A nanobody against an antitoxin toxin-binding domain

The starting design was a 123-residue nanobody (VHH) set against a largely helical surface of its target, an antitoxin Xre/MbcA/ParS-like toxin-binding domain-containing protein from Burkholderiaceae. All structures and binding effects described here were predicted by computation, and none was measured in a laboratory.

Target, possibly one domain of the full protein: MAKAHDSGKTPLSAQDEVPAEVMEALVALVQRMVAESGDPIGFDARQWLNRWLRGPVPALGGRLPVEFLHTPDGVVQITRILAGMQTGAYQ

Starting design: QVQLQESGGGLVQAGSSLRLACAATGSSIDSYAMGWYRQAPGKQRGMVAIITVFGRTNYADSVKGRFTISRDNAKNTVYLQMNSLKPEDTATYYCHAADYASGDSNDGLLDYWGQGTQVTVSS

This is the structural model for those sequences.
Amino acid sequence: MAKAHDSGKTPLSAQDEVPAEVMEALVALVQRMVAESGDPIGFDARQWLNRWLRGPVPALGGRLPVEFLHTPDGVVQITRILAGMQTGAYQ
Amino acid sequence: QVQLQESGGGLVQAGSSLRLACAATGSSIDSYAMGWYRQAPGKQRGMVAIITVFGRTNYADSVKGRFTISRDNAKNTVYLQMNSLKPEDTATYYCHAADYASGDSNDGLLDYWGQGTQVTVSS
Repeated sequence: MAKAHDSGKTPLSAQDEVPAEVMEALVALVQRMVAESGDPIGFDARQWLNRWLRGPVPALGGRLPVEFLHTPDGVVQITRILAGMQTGAYQ
Repeated sequence: QVQLQESGGGLVQAGSSLRLACAATGSSIDSYAMGWYRQAPGKQRGMVAIITVFGRTNYADSVKGRFTISRDNAKNTVYLQMNSLKPEDTATYYCHAADYASGDSNDGLLDYWGQGTQVTVSS
């Protein structure tokens, strides 16, 4: 790989729109739930979150989770949705 | 919205193995809880196995230790490995996808079913 700085790469939307400490907290939450599920090999929490935060969510009226991550109340709401994925009606 | 298509069913002898696949199209399954259900003649459709978005699994008591559910989000596919098959496993097997990402809201729960694949286990 060239020693070039990553100057040729445009800013990623997730990094531009999500405060770094919020993103790291969400990654840690998802990683914990994956570990509780037996730590399946190949689950990349950061990659999964980058995709999920930018997809419409029915519980948010079709809005994107990333839109909510700039307020403490929004972060709480997104955290609850993520936690609900483990406790869904299957149990 | 997602469309689900099961495959891999068939007629086999007791003690054999089968692997069912459920291929999804229309949307990614990586945010859906996935499951396999079955319905035998004269019985109601019942849960066989489920797997959450993050990989937590649950099985019906009658299949524990013999069946394994798995998901491959990159291939948009969920599988059911069925070992040590018994005549009692004879049923139509259905794939199910459910969006339980509504922590505070359950209204408008979106779920989808495949058309089913027949598994017949002869003694």

Residues are numbered sequentially along each chain, not by an antibody scheme. In the binder's CDR2, F54 lay among the target's V30, M33, V34, F43, W48, M85 and Q86, with its neighbour V53 against target W48 and M85. Binder F54 and R56 made backbone hydrogen bonds to target S37, while T52 and R56 hydrogen-bonded to target Q86. In CDR1, D30 formed a backbone hydrogen bond to target W48 and a salt bridge with target R51. The binder's A33, Y37, I50 and A98 gathered around the target loop residue Y90, and Y100 in CDR3 rested on target G88.

Each trial changed the binder and was compared with the reference, meaning the best design up to that point.

Trial 1. In the prediction, the V53W, G55S variant seemed to bind the target far less strongly than the reference, here the starting design. V53 had rested on target W48 and M85, and G55 had only grazed target S37 and P40. The variant could not be placed on the target with confidence. Added bulk on both sides of the binder's F54 may have crowded CDR2, though the two changes were not separated.

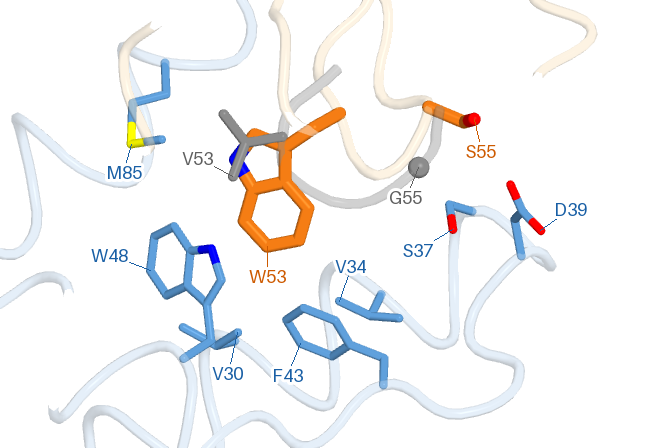
V53W and G55S near target S37, F43, W48 and M85, with old side chains in gray, new ones in orange and target residues in blue. Here and below, any dashes link polar atoms that lie close in one sampled model; the description keeps to bonds found in a majority of the models.

Trial 2. The D30N variant was predicted to bind far less avidly than the reference. D30 had bonded to target W48 through the backbone and paired with target R51, whereas the variant had no reliable binding position. Asparagine is nearly the same shape as aspartate but uncharged, which suggested that negative charge mattered in this part of CDR1.

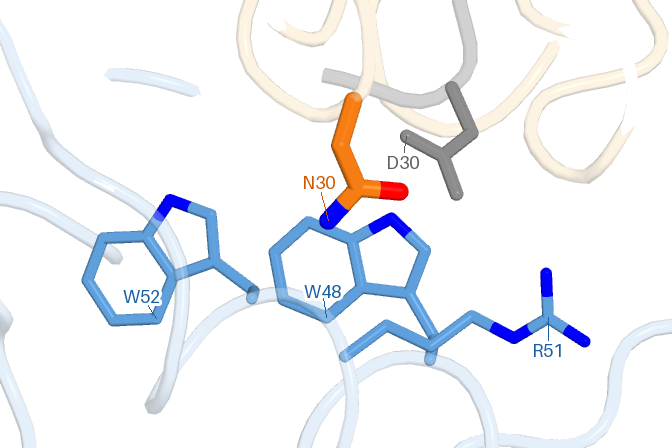
D30N beside target W48, R51 and W52.

Trial 3. The computed effect of R56K with Y100P on binding was positive, and this variant became the reference. K56 kept the backbone bond to target S37 and the packing on target Q86, but gave up arginine's packing on the former and hydrogen bond to the latter. Where Y100 had lain on target G88, P100 met target M85 and Y90. The binder shifted, and CDR3 gained a backbone-to-backbone hydrogen bond from A101 to target A59, along with packing of S102 on target P58 and L109 on target Y90. Proline's compact, rigid ring may have helped seat the loop, but the gain belonged to the pair of changes.

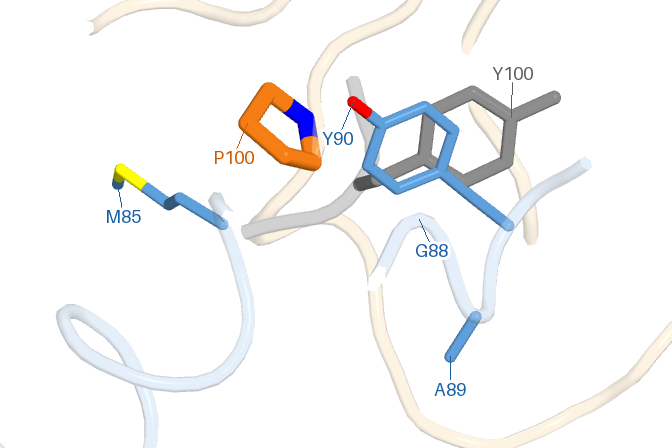
Y100P with target M85, G88, A89 and Y90.

Trial 4. As modelled, the F54W variant seemed to bind far less strongly than the reference. W54 reached the same hydrophobic target residues as F54 but lost target Q86, and its backbone bonded to target D39 instead of S37. The binder shifted, breaking the hydrogen bonds from T52 to target Q86 and from K56 to target S37, and lifting D99 off target P58. New packing of S31 on target M85 and P100 on target G88 did not compensate. The larger ring apparently fitted only by displacing its neighbours.

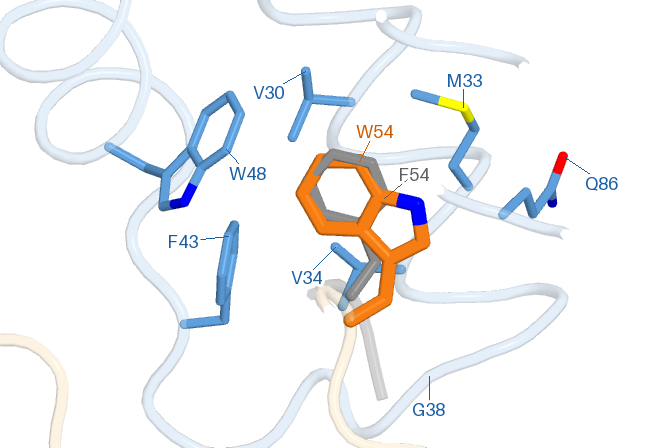
F54W among target V30, M33, V34, F43, W48 and Q86.

Trial 5. The S31N, P100Y variant was expected to bind less avidly than the reference. S31 had only brushed target W48 and W52, and N31 gained a hydrogen bond to the first of these. The restored Y100 lay on target G88 and A89, giving up proline's contacts with target M85 and Y90. Losing that nonpolar packing plausibly outweighed the new bond, although neither change was tried alone.

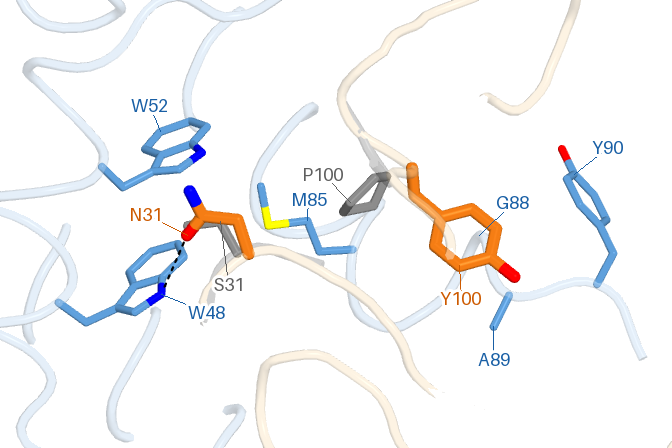
P100Y and S31N with target W48, W52, M85, G88, A89 and Y90.

Trial 6. The predicted effect of F54I on binding was strongly negative. F54 had sat in the hydrophobic pocket lined by target V30, M33, V34, F43, W48 and M85, and with isoleucine no dependable placement emerged. Hydrophobicity alone appeared insufficient, perhaps because a shorter, branched side chain could not fill the space of a flat ring.

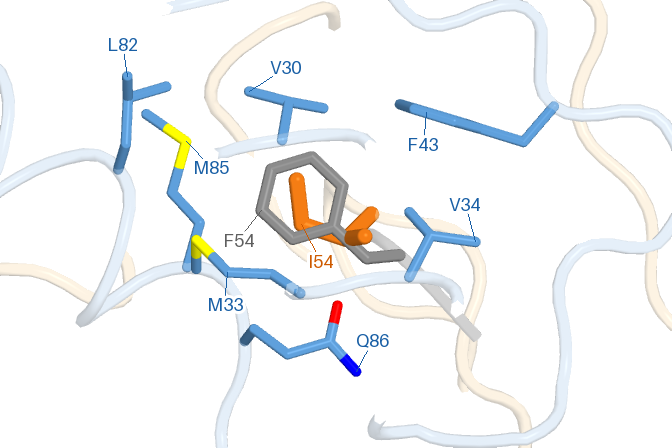
F54I among target V30, M33, V34, F43, L82 and M85.

Trial 7. In the model, the A98M variant seemed to bind about as strongly as the reference, and the change was not kept. A98, at the base of CDR3, had packed on target Y90. M98 found no lasting contact, and binder S102 came off target P58. The longer side chain added nothing, and the lost contacts appeared to cost little.

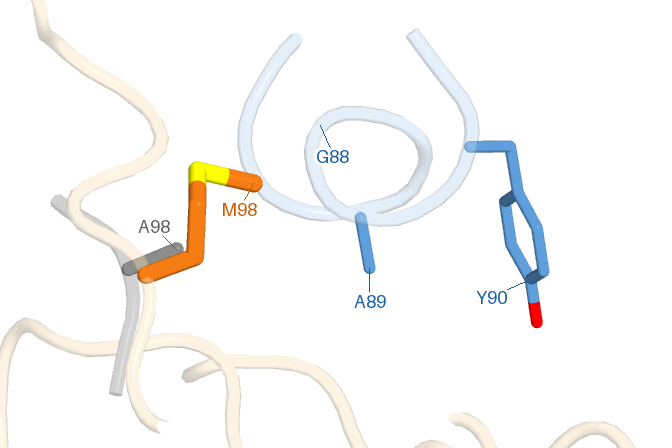
A98M near target G88, A89 and Y90.

Trial 8. The D30G variant was predicted to bind far less avidly than the reference. G30 kept the backbone hydrogen bond to target W48, but lost aspartate's packing on that residue and its salt bridge with target R51. Farther away, the binder's P100 and L109 both left target Y90. As with D30N, a large loss accompanied removal of the charge, and glycine's flexibility may have added to it.

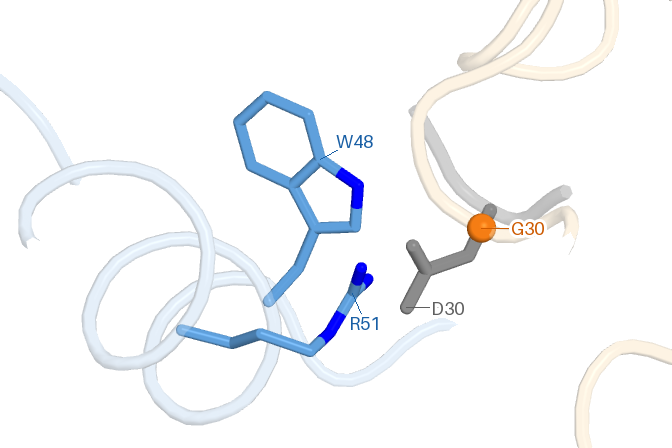
D30G beside target W48 and R51.

Trial 9. The modelled effect of S31D on binding was positive, and it joined R56K and Y100P in the reference. In place of serine's glancing contacts, D31 made a hydrogen bond to target W48 and a salt bridge with target R51, taking that bridge over from binder D30. The gain came despite V53 leaving target M85 and D99 leaving target P58. A carboxylate probably suited this spot because it can accept a hydrogen bond from tryptophan while pairing with arginine.

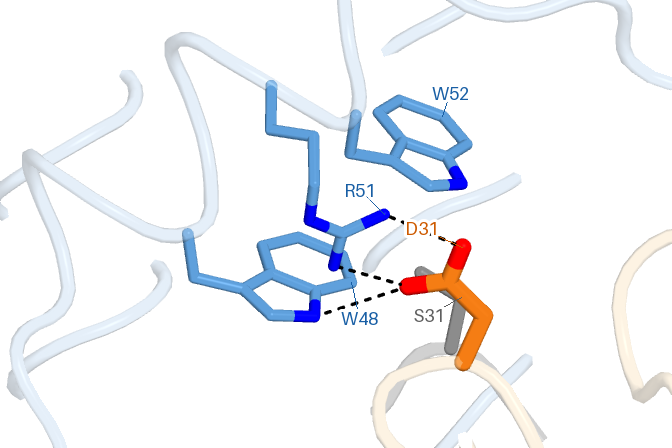
S31D beside target W48, R51 and W52.

Trial 10. As computed, the A101G variant seemed to bind less strongly than the reference. The backbone bond between A101 and target A59 dwindled to a faint touch, and in CDR3 L110 replaced S105 against target P58. Glycine has the same backbone bonding groups as alanine, so its greater freedom of movement was the likely reason the bond went.

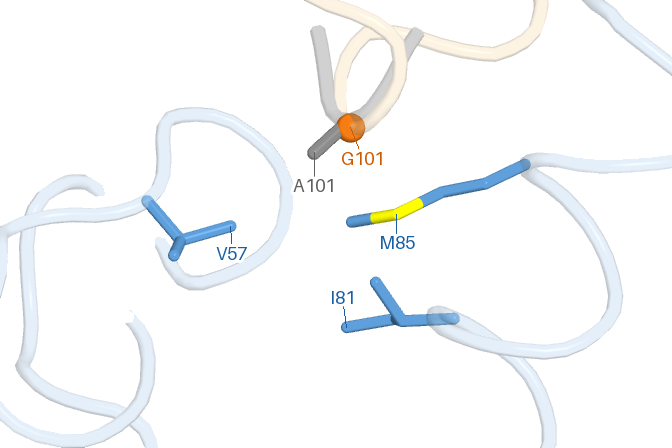
A101G with target V57, I81 and M85.

Trial 11. The V53P, S102L variant was expected to bind less avidly than the reference. V53 had packed on target W48, but P53 only skimmed target F43 and W48. L102 lay on target P58 as serine had. Hydrogen bonds were lost in every CDR, from D31 to target W48, F54 to target S37 and A101 to target A59. New packing of D31 on target W48 and R51, and of L110 on target P58, did not make up for them. Proline may have distorted CDR2, but its share of the loss was not isolated.

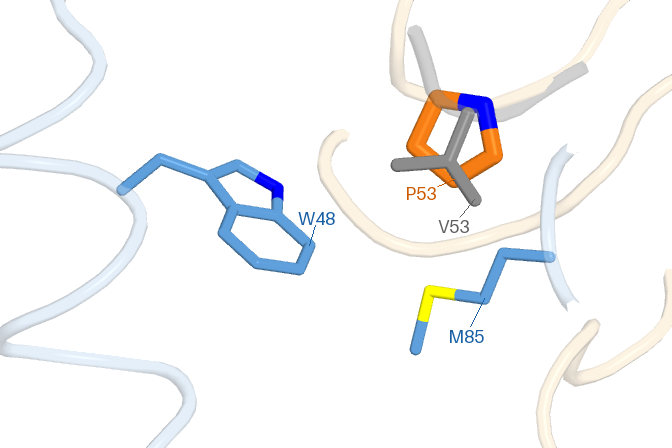
V53P beside target W48 and M85.

Trial 12. The predicted effect of S102L with D104G on binding was negative. L102 again lay on target P58, and position 104 had no steady contact as either aspartate or glycine. Binder D30 regained its salt bridge with target R51, while S105 left target P58. These small differences did not clearly explain the result.

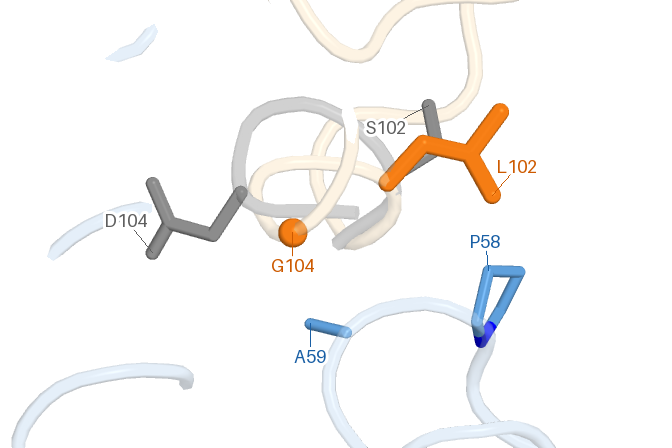
S102L and D104G with target P58 and A59.

Trial 13. With S102L alone, the modelled variant seemed to bind less strongly than the reference. S102 had packed on target P58, whereas L102 scarcely reached target P58 and A59. Binder S105 also lost target P58, and A33 lost target Y90. Leucine was thus unfavourable by itself and may have contributed to the two preceding losses, perhaps because a small polar residue let CDR3 lie more easily along this target loop.

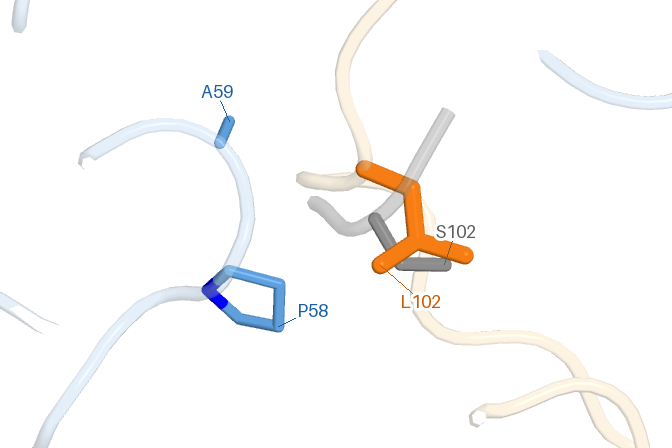
S102L beside target P58 and A59.

Trial 14. The L109A variant was predicted to bind about as well as the reference, which stayed unchanged. L109 in CDR3 had made only marginal contact with target Y90, and A109 made no steady contact. Binder A33 came off target Y90, and S102 and S105 came off target P58. Much the same contacts had gone with S102L, so their loss alone probably did not explain that earlier result.

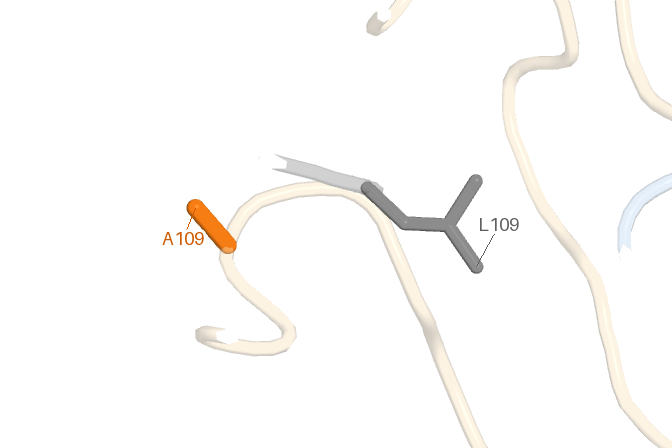
L109A, with the old binder laid onto the new pose and no target residue near enough to be drawn.

Trial 15. The computed effect of F54V on binding was strongly negative. Where F54 had filled the target's hydrophobic pocket and bonded through the backbone to target S37, the variant gave no trustworthy complex. Valine is branched like isoleucine and smaller still, so the result supported a need for phenylalanine's reach and flat shape.

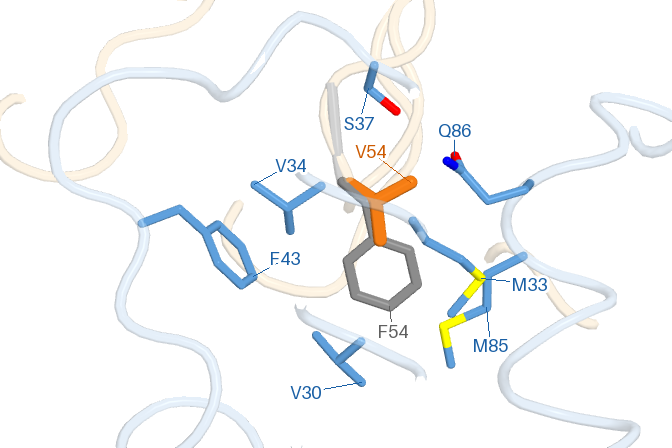
F54V laid onto the earlier design's pose, among target V30, M33, V34, S37, F43 and M85.

Trial 16. In the prediction, the D30W variant seemed to bind far less strongly than the reference. W30 kept the backbone bond to target W48 and added packing on target Q47, W48 and R51, but binder D31 lost its hydrogen bond to target W48. D30 had no salt bridge in this reference, so a broken bridge could not account for every loss at this position. Aspartate may have served more broadly, by keeping negative charge near target R51 and shaping CDR1.

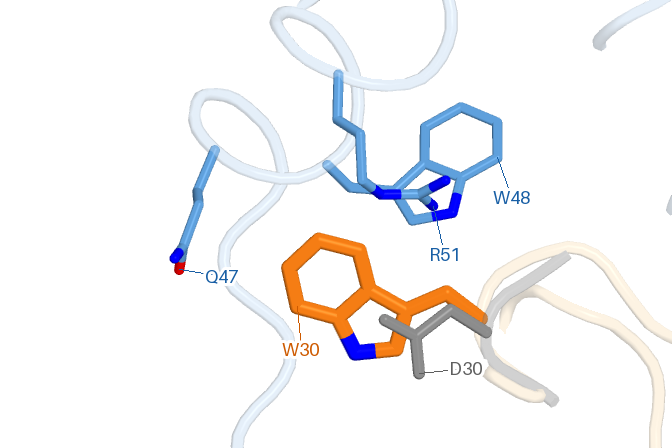
D30W beside target Q47, W48 and R51.

Trial 17. The A33L, F54R variant was expected to bind far less avidly than the reference. A33 in CDR1 had rested on target Y90 and F54 in the hydrophobic pocket, and the variant found no convincing position. Burying a charged arginine among nonpolar side chains is costly and was the likelier cause, though a contribution from A33L could not be excluded.

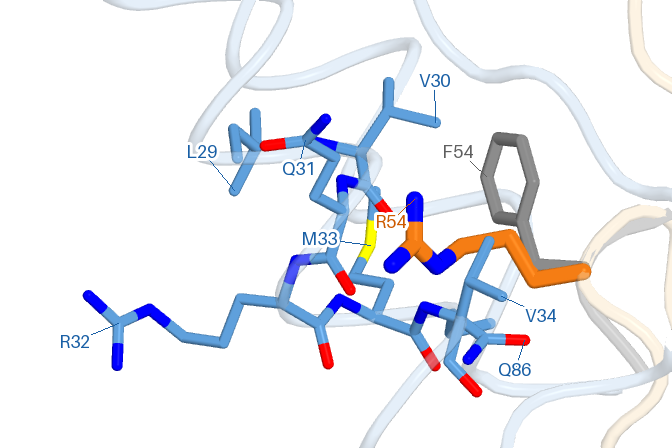
F54R laid onto the earlier design's pose, near target V30, M33, V34 and Q86.

Trial 18. The modelled effect of T52S with F54W on binding was strongly negative. T52 had both hydrogen-bonded to and packed on target Q86, beside the pocket occupied by binder F54, and the variant's placement was too uncertain to assign contacts. F54W had already fared badly alone, and removing threonine's methyl group nearby did not rescue it.

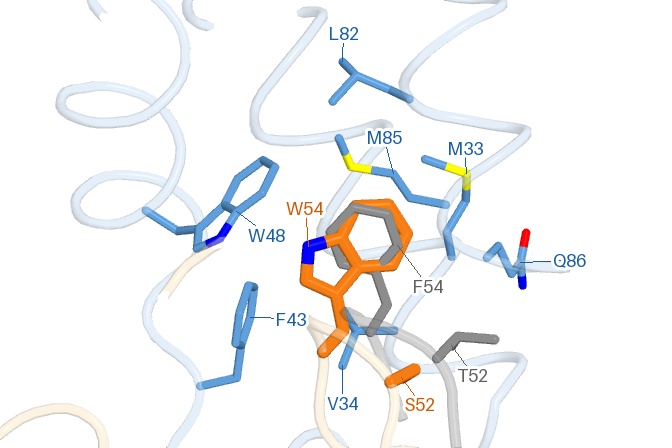
F54W and T52S with target M33, V34, F43, W48, M85 and Q86.

Trial 19. As computed, the A33V, K56G variant seemed to bind far less strongly than the reference. A33 had packed on target Y90, while K56 had bonded through the backbone to target S37 and lain against target Q86. No well-defined complex emerged for the variant. Valine may have crowded the target's tyrosine, or glycine may have loosened CDR2, and the trial could not distinguish the two.

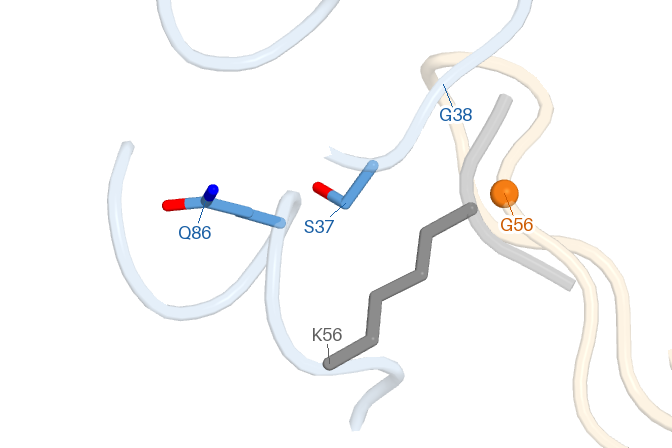
K56G near target S37, G38 and Q86.

The best design overall was the reference established in trial 9, carrying S31D, R56K and Y100P. It was predicted to bind far better than the starting design, and its interface was modelled with moderate confidence.

Final design: QVQLQESGGGLVQAGSSLRLACAATGSSIDDYAMGWYRQAPGKQRGMVAIITVFGKTNYADSVKGRFTISRDNAKNTVYLQMNSLKPEDTATYYCHAADPASGDSNDGLLDYWGQGTQVTVSS

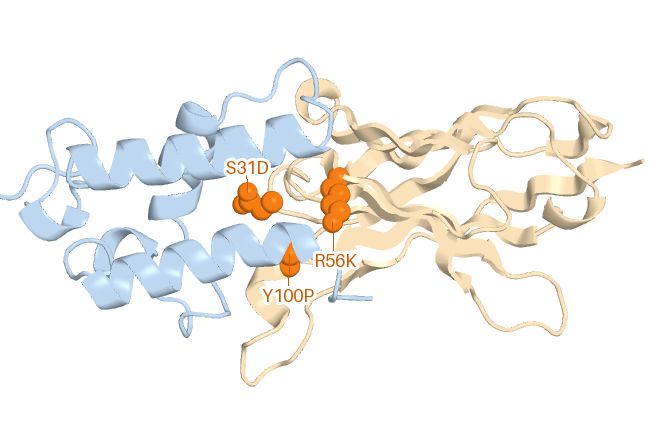
The whole final complex, with the target in pale blue, the binder in pale orange and the side chains that differ from the start as orange spheres.

Above all, the predictions favoured phenylalanine at binder position 54, in the pocket formed by target V30, M33, V34, F43, W48 and M85. Isoleucine, valine and tryptophan each brought a large loss, as did arginine in a paired change. Around it, the favoured CDR2 had T52 and K56 holding target Q86 and S37, V53 against target W48, and glycine at 55, although these positions were changed only in pairs.

In CDR1, the predictions favoured aspartate at both 30 and 31, facing target W48 and R51. Neutral replacements at 30 did badly whether smaller, similar in size or larger. In CDR3 they favoured compact residues: P100, which arrived together with K56, against target M85 and Y90, then A101 bonded to the backbone of target A59, and S102 on target P58. Binder positions 98 and 109 tolerated the changes tried without gaining from them. The changes to avoid, on these predictions, were replacing F54 or D30, putting glycine at 101 or leucine at 102, and adding bulk at the expense of existing hydrogen bonds.